# Fitting a minibinder to ribonuclease H

This site on ribonuclease H from Anaerofustis sp. poses a mixed chemical problem. Oily side chains lie beside exposed strand backbone and charged helical residues, so a binder must cover nonpolar surface without stranding polar groups. The structures and binding outcomes here are all predictions, with no affinity measurements behind them.

Target: MYKIYTDGSCLKNPGKGGWAFAIFKNNKLLQLGSGANSNTTNNRMELTAIIKALKFTKFKNIDIYSDSQWCINCAQNIWKKKANLDLWKEFENYSKTKNINFHWVKGHSGNKYNDFVDKLAFKEASQI

Starting binder, 89 residues: SKAKLRAIKAELEKLEEENRGDPEVRRRIRAAIAMMQALIDGDEERLQELLKTAAGRRGLVVVTRAAEKNPILAEGAQILFEAFLNSKN

Here is the predicted structure of the unmutated complex.
């Protein structure tokens, strides 16, 4: 019912980055969020997008779409969290009260919602 | 209809005035207003120019925040979002 698309972007890795999310109910846009960071990494921006969406939303039952296998596999405890532990703590704080289904989407594959948040994150990174 | 688009533009203009103390937010709202005007005018070339800008996408973000409590702005957000989806920018 509630679907959240997230993406992060980094112009250089490390370097200037951006993040974005889009929240939908029944394919109708409810909210957008975006931001930038002047010195970050791609993995940090992809995870930040998820964290910001979780912090923003009040919905308990959500589907999150990401093209980051790292974010999804670490969030599902399939991969051990070895880096960015500060962000993983923040993720756990906002995720523990929610029922989250993670869905991987192939980046740059023509998924219009993923493409939109990808471009928004990129535009954020480019403006700093 | 054009009457609906003009009503949305009027709500965006009210939103711009409410944010006159924040030049960055005001700029983003002005980009949303410009996109709405291009739709009203049928000015496809101008619309595509605006859809390429960071201000255009950031303007839509601002409009979605205001749309939570404003059904007219919610219609505007959806219309602008669909314009972005139908573009290659």

The binder meets the target mainly through helices 4 and 5. Each candidate is compared with the parent, the best design so far.

## 1. T64L+Q78R+F81I

Q: Which is predicted to bind more strongly, T64L+Q78R+F81I or the parent?

A: The parent, by far. Its Thr64 (helix 4) and Gln78 (helix 5) hydrogen-bond to the backbone of target Leu32 and Leu29, respectively. Phe81 (helix 5) rests against target Phe24, Leu29, Tyr113 and Phe116. Leucine cannot replace threonine's hydroxyl, but the candidate has no reliable pose to reveal which mutation matters.

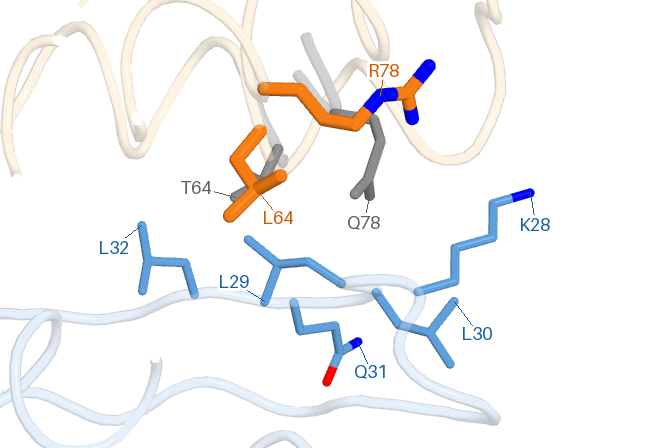
T64L and Q78R near target Leu29 and Leu32, with old side chains gray, new ones orange and target residues blue. Each close-up shows one of several predicted models, with close polar atoms joined by dashes; the text counts only contacts that most of the models share.

## 2. L60E+F81M+F84Y

Q: What does L60E+F81M+F84Y do to predicted affinity?

A: It lowers it sharply. In the parent, Leu60 (helix 4) touches target Leu32 and Phe116, which Phe81 and Phe84 (helix 5) also contact. Burying glutamate there is plausibly costly, though the candidate's placement is too uncertain to tell.

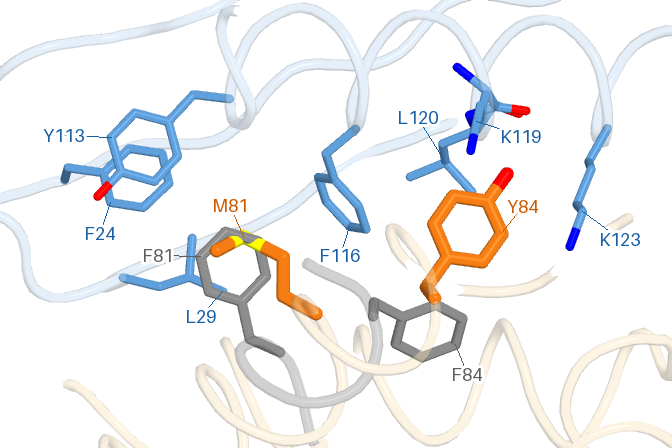
F81M and F84Y near target Phe24, Tyr113 and Phe116.

## 3. K52F+T64Y+F81N

Q: In what direction, if any, does K52F+T64Y+F81N move predicted binding?

A: Steeply downward. The parent's Lys52 (helix 3) bonds through its backbone to target Lys123. Tyr64 may crowd the target strand, and Asn81 puts a polar group in an oily spot, but no dependable pose confirms either idea.

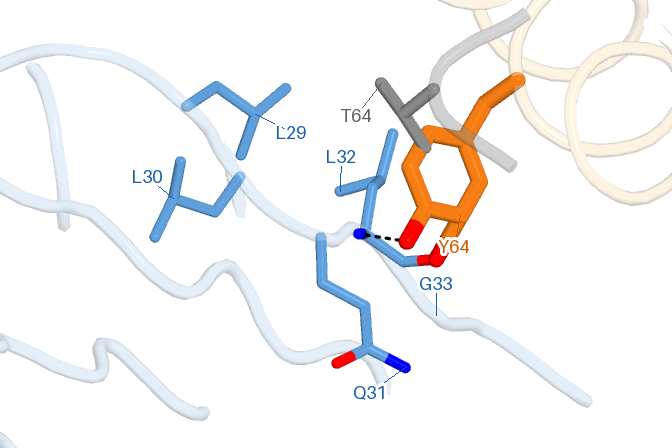
T64Y near target Leu29, Gln31 and Leu32.

## 4. A54S+R57Y+F81L

Q: Is predicted binding up, down or flat after A54S+R57Y+F81L?

A: Up. On helix 4, Ser54 adds a hydrogen bond to target Gln127. Tyr57 keeps arginine's contacts with target Phe116, Lys119 and Leu120, reaches Lys123, and removes a positive charge beside Lys119, probably easing repulsion. Leu81 gives up target Tyr113, and the binder's Thr64 and Lys88 lose hydrogen bonds. No single mutation can take the credit, and all three carry forward.

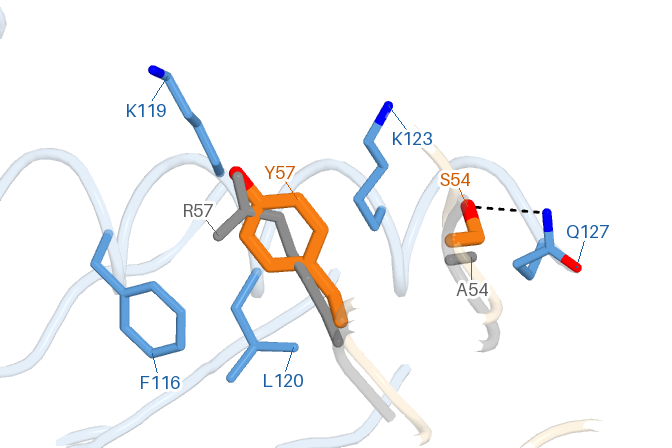
R57Y and A54S near target Phe116, Lys119, Lys123 and Gln127.

## 5. K52F+A77L+F84H

Q: Is K52F+A77L+F84H predicted to be a stronger binder?

A: No, a much weaker one. Phe52 retains the backbone bond to target Lys123. Leu77 (helix 5) settles against target Leu29, which alanine only grazed, while Thr64 loses that contact. His84 still meets target Phe116, perhaps less favorably, being more polar. These contacts hardly explain so large a loss.

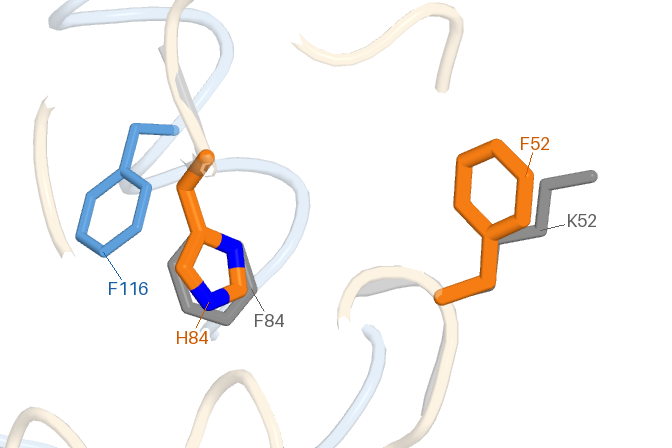
K52F and F84H, shown with target Phe116.

## 6. T64S

Q: Ranked against the parent, does T64S appear to bind more strongly or less?

A: More strongly, in the prediction. Thr64 lay against target Leu29, Gln31 and Leu32. Ser64 leaves Leu29 but hydrogen-bonds to Gln31 and the Leu32 backbone, and neighboring Arg65 gains a backbone bond to target Gln31. Dropping a methyl group probably lets the hydroxyl approach the strand more comfortably. T64S carries forward.

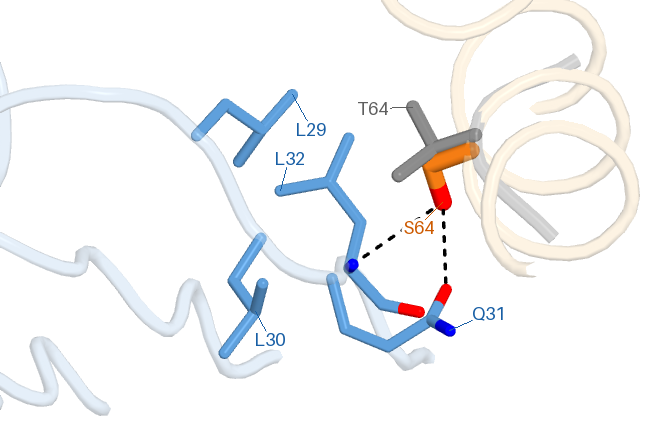
T64S beside target Leu29, Gln31 and Leu32.

## 7. K4R+R28L+N89Q

Q: How does K4R+R28L+N89Q affect predicted affinity?

A: It raises it. Binder positions 4 (helix 1) and 28 (helix 2) make no lasting target contact before or after, and terminal Gln89 touches target Lys119 as asparagine did. Elsewhere, Val61 reaches target Gly33, and Ser54 trades packing against target Lys123 for a bond to its backbone. The effect may be indirect, and its source is unclear. All three carry forward.

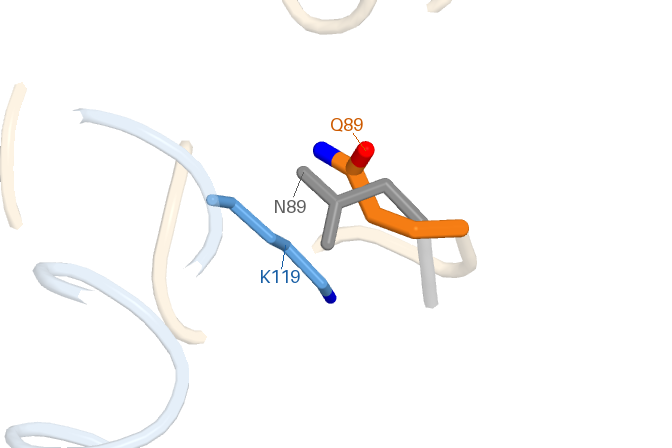
N89Q beside target Lys119.

## 8. R58H+L85N+Q89E

Q: Which way, if any, does R58H+L85N+Q89E shift predicted binding?

A: Far downward. The parent's Arg58 (helix 4) forms a salt bridge with target Glu124, Leu85 (helix 5) covers target Lys112, Tyr113 and Phe116, and Gln89 touches target Lys119. Shorter, polar replacements at 58 and 85 may sacrifice packing, but the candidate yields no trustworthy pose.

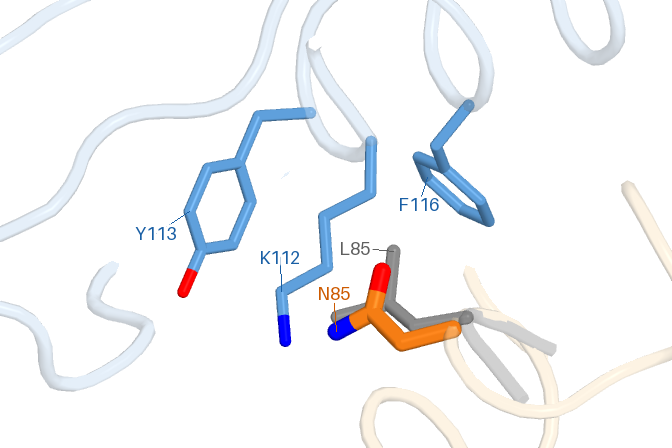
L85N, overlaid on the parent's pose, near target Lys112, Tyr113 and Phe116.

## 9. S54E

Q: Up, down or flat: where does S54E leave predicted binding?

A: About flat. Glu54 loses serine's bond to the target Lys123 backbone and lies against Lys123 and Gln127 instead. That bond seems replaceable, and the new negative charge brings no evident benefit. Ser54 stays.

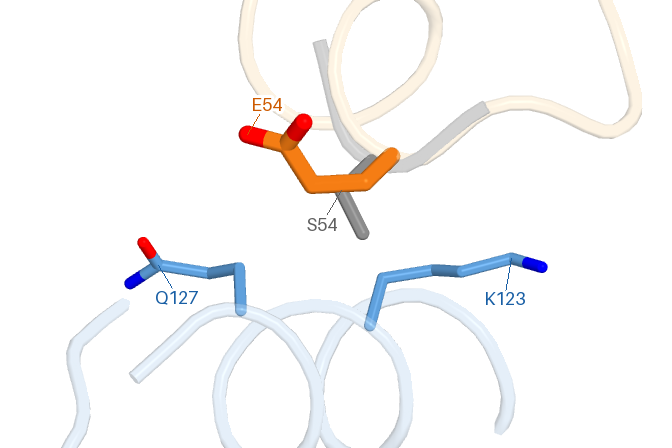
S54E beside target Lys123 and Gln127.

## 10. S54N+R65K+L81S

Q: Does S54N+R65K+L81S make a stronger predicted binder?

A: No, it is far weaker. Asn54 preserves the bond to the target Lys123 backbone, but Lys65 and Ser64 lose bonds to target Gln31. Ser81 keeps only target Leu29, abandoning Phe24 and Phe116. Uncovering those rings is a plausible cause, though not an isolated one.

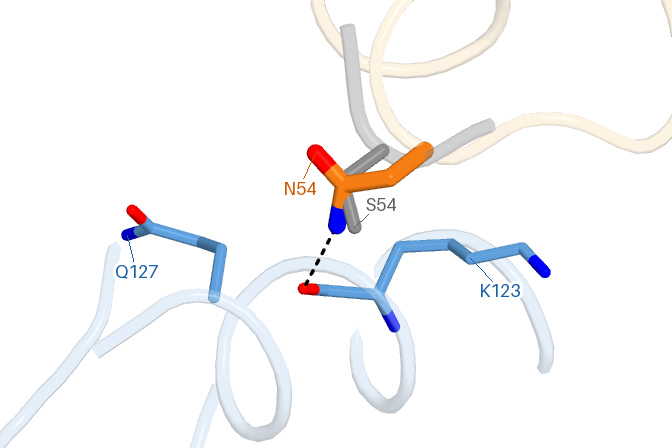
S54N beside target Lys123 and Gln127.

## 11. R65K

Q: Which has the stronger predicted binding, R65K or the parent?

A: Neither; they look equivalent. Lys65 (helix 4) bonds to target Gln31 through its own backbone, as arginine does, so the side-chain swap probably matters little. This points suspicion in candidate 10 toward the other mutations. Arg65 stays.

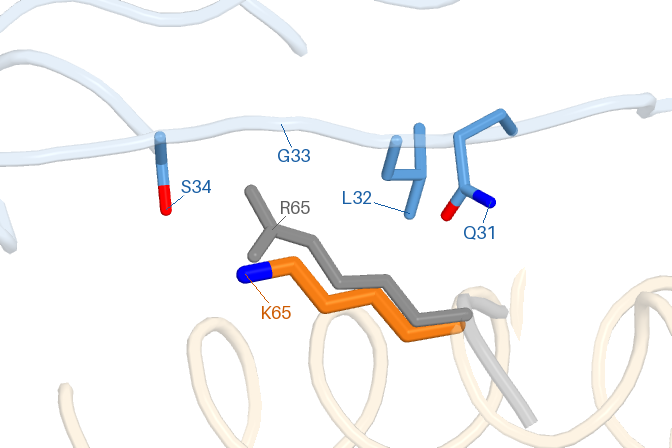
R65K beside target Gln31 and Leu32.

## 12. R58Q+A77V+L81T

Q: What happens to predicted affinity with R58Q+A77V+L81T?

A: It falls greatly. Gln58 replaces the salt bridge to target Glu124 with a hydrogen bond and loses Gln127. Val77, like alanine, only brushes target Leu29. Thr81 keeps target Phe24 and Leu29 but misses Phe116. Thinner packing at both 58 and 81 may contribute.

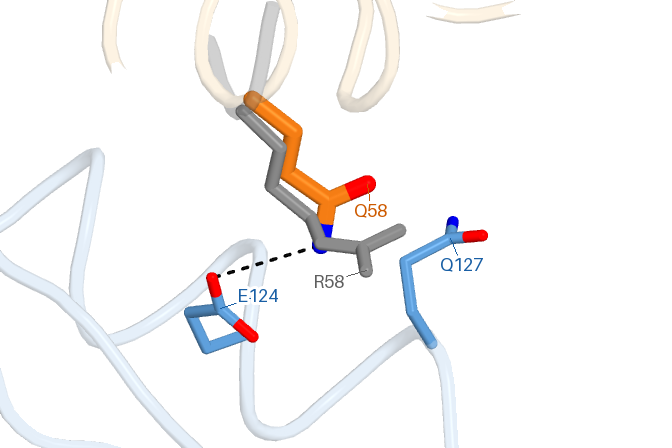
R58Q beside target Glu124 and Gln127.

## 13. R58E

Q: In what direction, if any, does R58E push predicted binding?

A: Strongly downward. Arginine paired with target Glu124 and hydrogen-bonded to Gln127, lying against both. Glu58 loses all this and sets a negative charge beside Glu124, making repulsion a likely contributor.

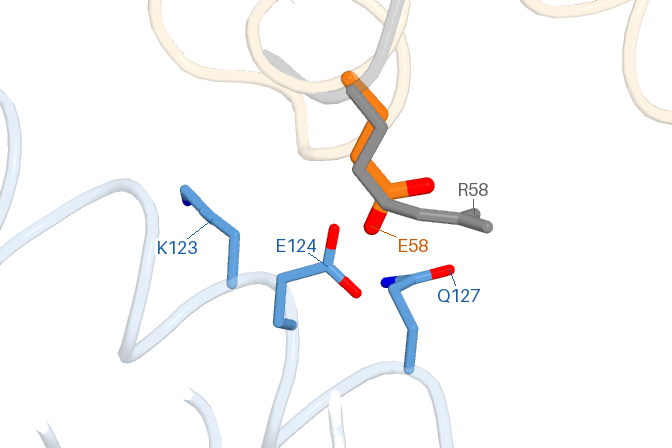
R58E beside target Glu124 and Gln127.

## 14. R58I

Q: After R58I, is predicted binding up, down or flat?

A: Essentially flat. Ile58 forms neither salt bridge nor hydrogen bond, yet still packs against target Glu124 and Gln127. Nonpolar contact can apparently substitute for the charge pair, so R58E probably suffers from repulsion and lost packing rather than the missing bridge alone. Arg58 stays.

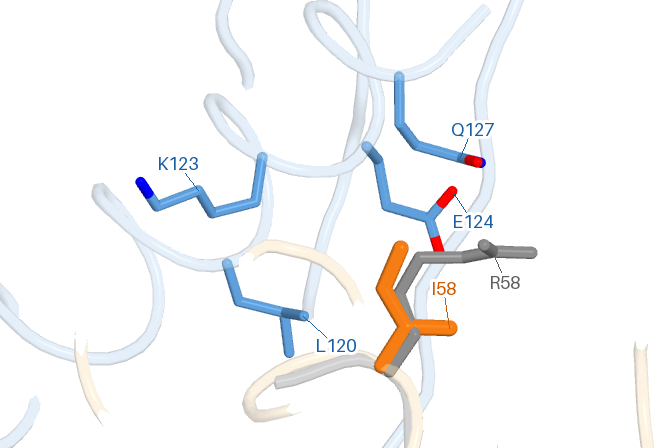
R58I beside target Glu124 and Gln127.

## 15. S64H+R65Q+L81F

Q: Is the S64H+R65Q+L81F candidate expected to bind more strongly?

A: No, it is weaker. His64 touches target Leu29, Gln31 and Leu32 but loses serine's hydrogen bonds. Gln65 bonds to the target Leu32 backbone instead of Gln31, and Phe81 regains target Tyr113. The added contact may not repay the lost bonds at 64, though the effects cannot be separated.

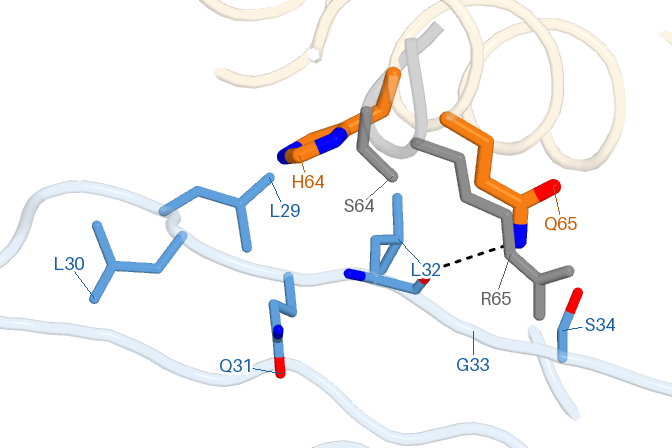
S64H and R65Q beside target Leu29, Gln31 and Leu32.

## 16. Y57F+L60F+V61A

Q: Does Y57F+L60F+V61A or the parent rank higher in predicted binding?

A: The parent, by a wide margin. Phe57 loses target Phe116 and Lys119, while Ala61 (helix 4) loses target Gly33 and Leu120. Phe60 adds target Leu29. One larger side chain and two smaller ones may spoil the fit of helix 4, where hydrogen bonds from Ser54, Arg58 and Ser64 also disappear.

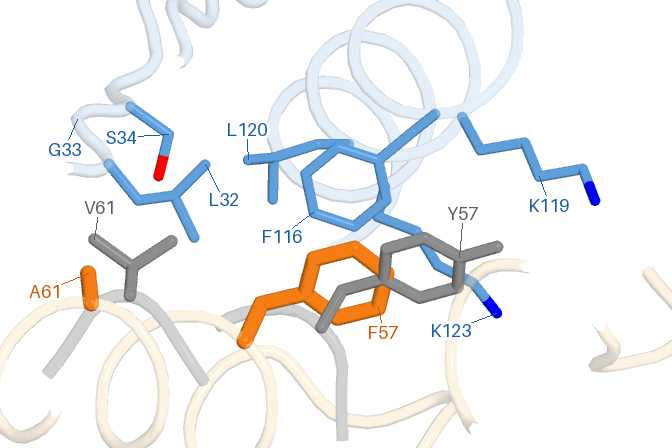
Y57F and V61A near target Leu32, Phe116 and Leu120.

## 17. S54T

Q: What does S54T do to predicted affinity?

A: It leaves it about unchanged. Thr54 rests against target Lys123 and Gln127 without serine's bond to the Lys123 backbone, and Arg58 loses its bond to target Gln127. This edge of the interface seems forgiving. Ser54 stays.

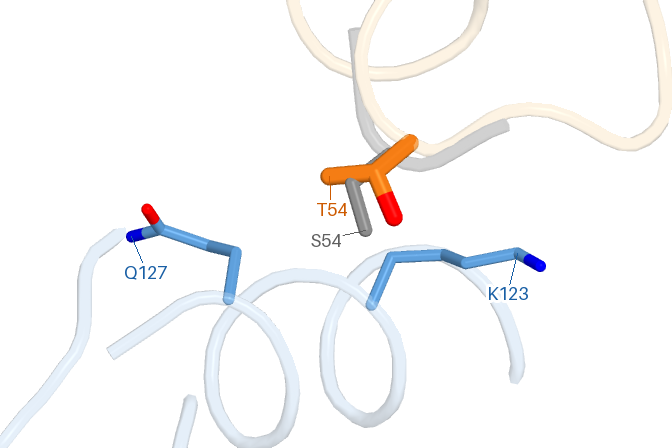
S54T beside target Lys123 and Gln127.

## 18. Y57L+L60K+Q89N

Q: Where, if anywhere, does Y57L+L60K+Q89N move predicted binding?

A: A long way down. Leu57 loses target Leu120, Lys60 loses target Leu32, and Asn89 no longer holds target Lys119. Binder Glu68 gains a bond to target Gln31, but Lys52 and Ser54 lose theirs to Lys123. Reduced packing and a charge beside target Phe116 are plausible causes.

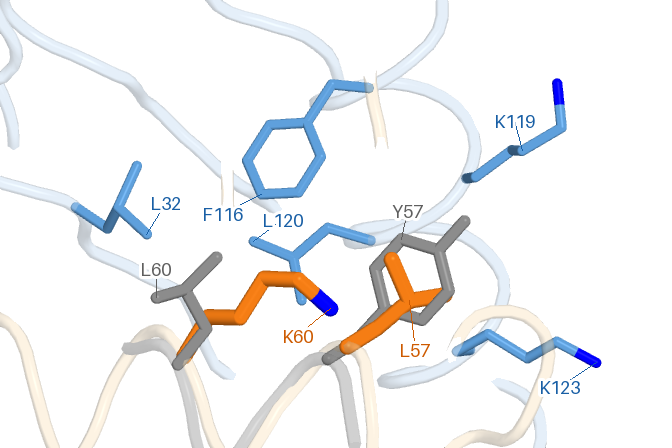
Y57L and L60K near target Leu32, Phe116 and Leu120.

## What this target wants

Candidate 7 is the best overall, carrying K4R+R28L+A54S+R57Y+T64S+F81L+N89Q. Its interface is confidently modelled, and its predicted binding far exceeds that of the starting design.

Final binder: SKARLRAIKAELEKLEEENRGDPEVRRLIRAAIAMMQALIDGDEERLQELLKTSAGYRGLVVVSRAAEKNPILAEGAQILLEAFLNSKQ

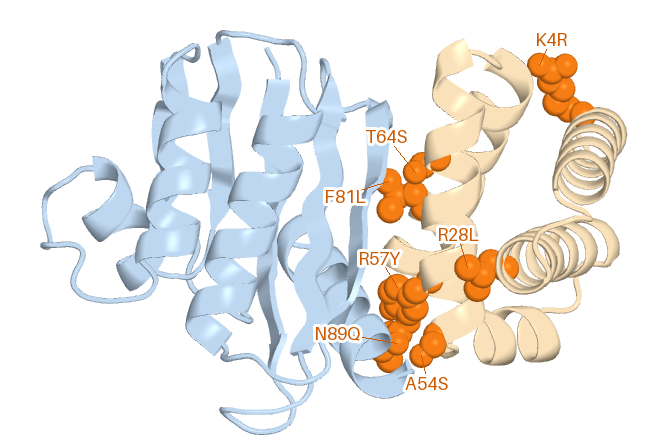
The whole final complex, with the target pale blue, the binder pale orange and side chains that differ from the start as orange spheres.

The predictions favor a nonpolar center, with binder Leu60, Val61, Leu81, Phe84 and Leu85 covering target Phe24, Leu29, Leu32, Tyr113, Phe116 and Leu120. Binder Tyr57 extends that cover to target Lys119 and Lys123. Candidates with polar or charged replacements at 60, 81, 84 or 85 fare badly, although each carries other mutations too.

At binder position 64, the predictions favor serine, whose small side chain can hydrogen-bond along target Gln31 and Leu32. Binder Gln78 adds a bond to the target Leu29 backbone. Position 58 accepts arginine or isoleucine against target Glu124 and Gln127, while 54 tolerates serine, threonine or glutamate, and 65 arginine or lysine. The predictions argue against glutamate at 58 and, less directly, against bulk at 64 or thinner packing around target Phe116 and Leu120.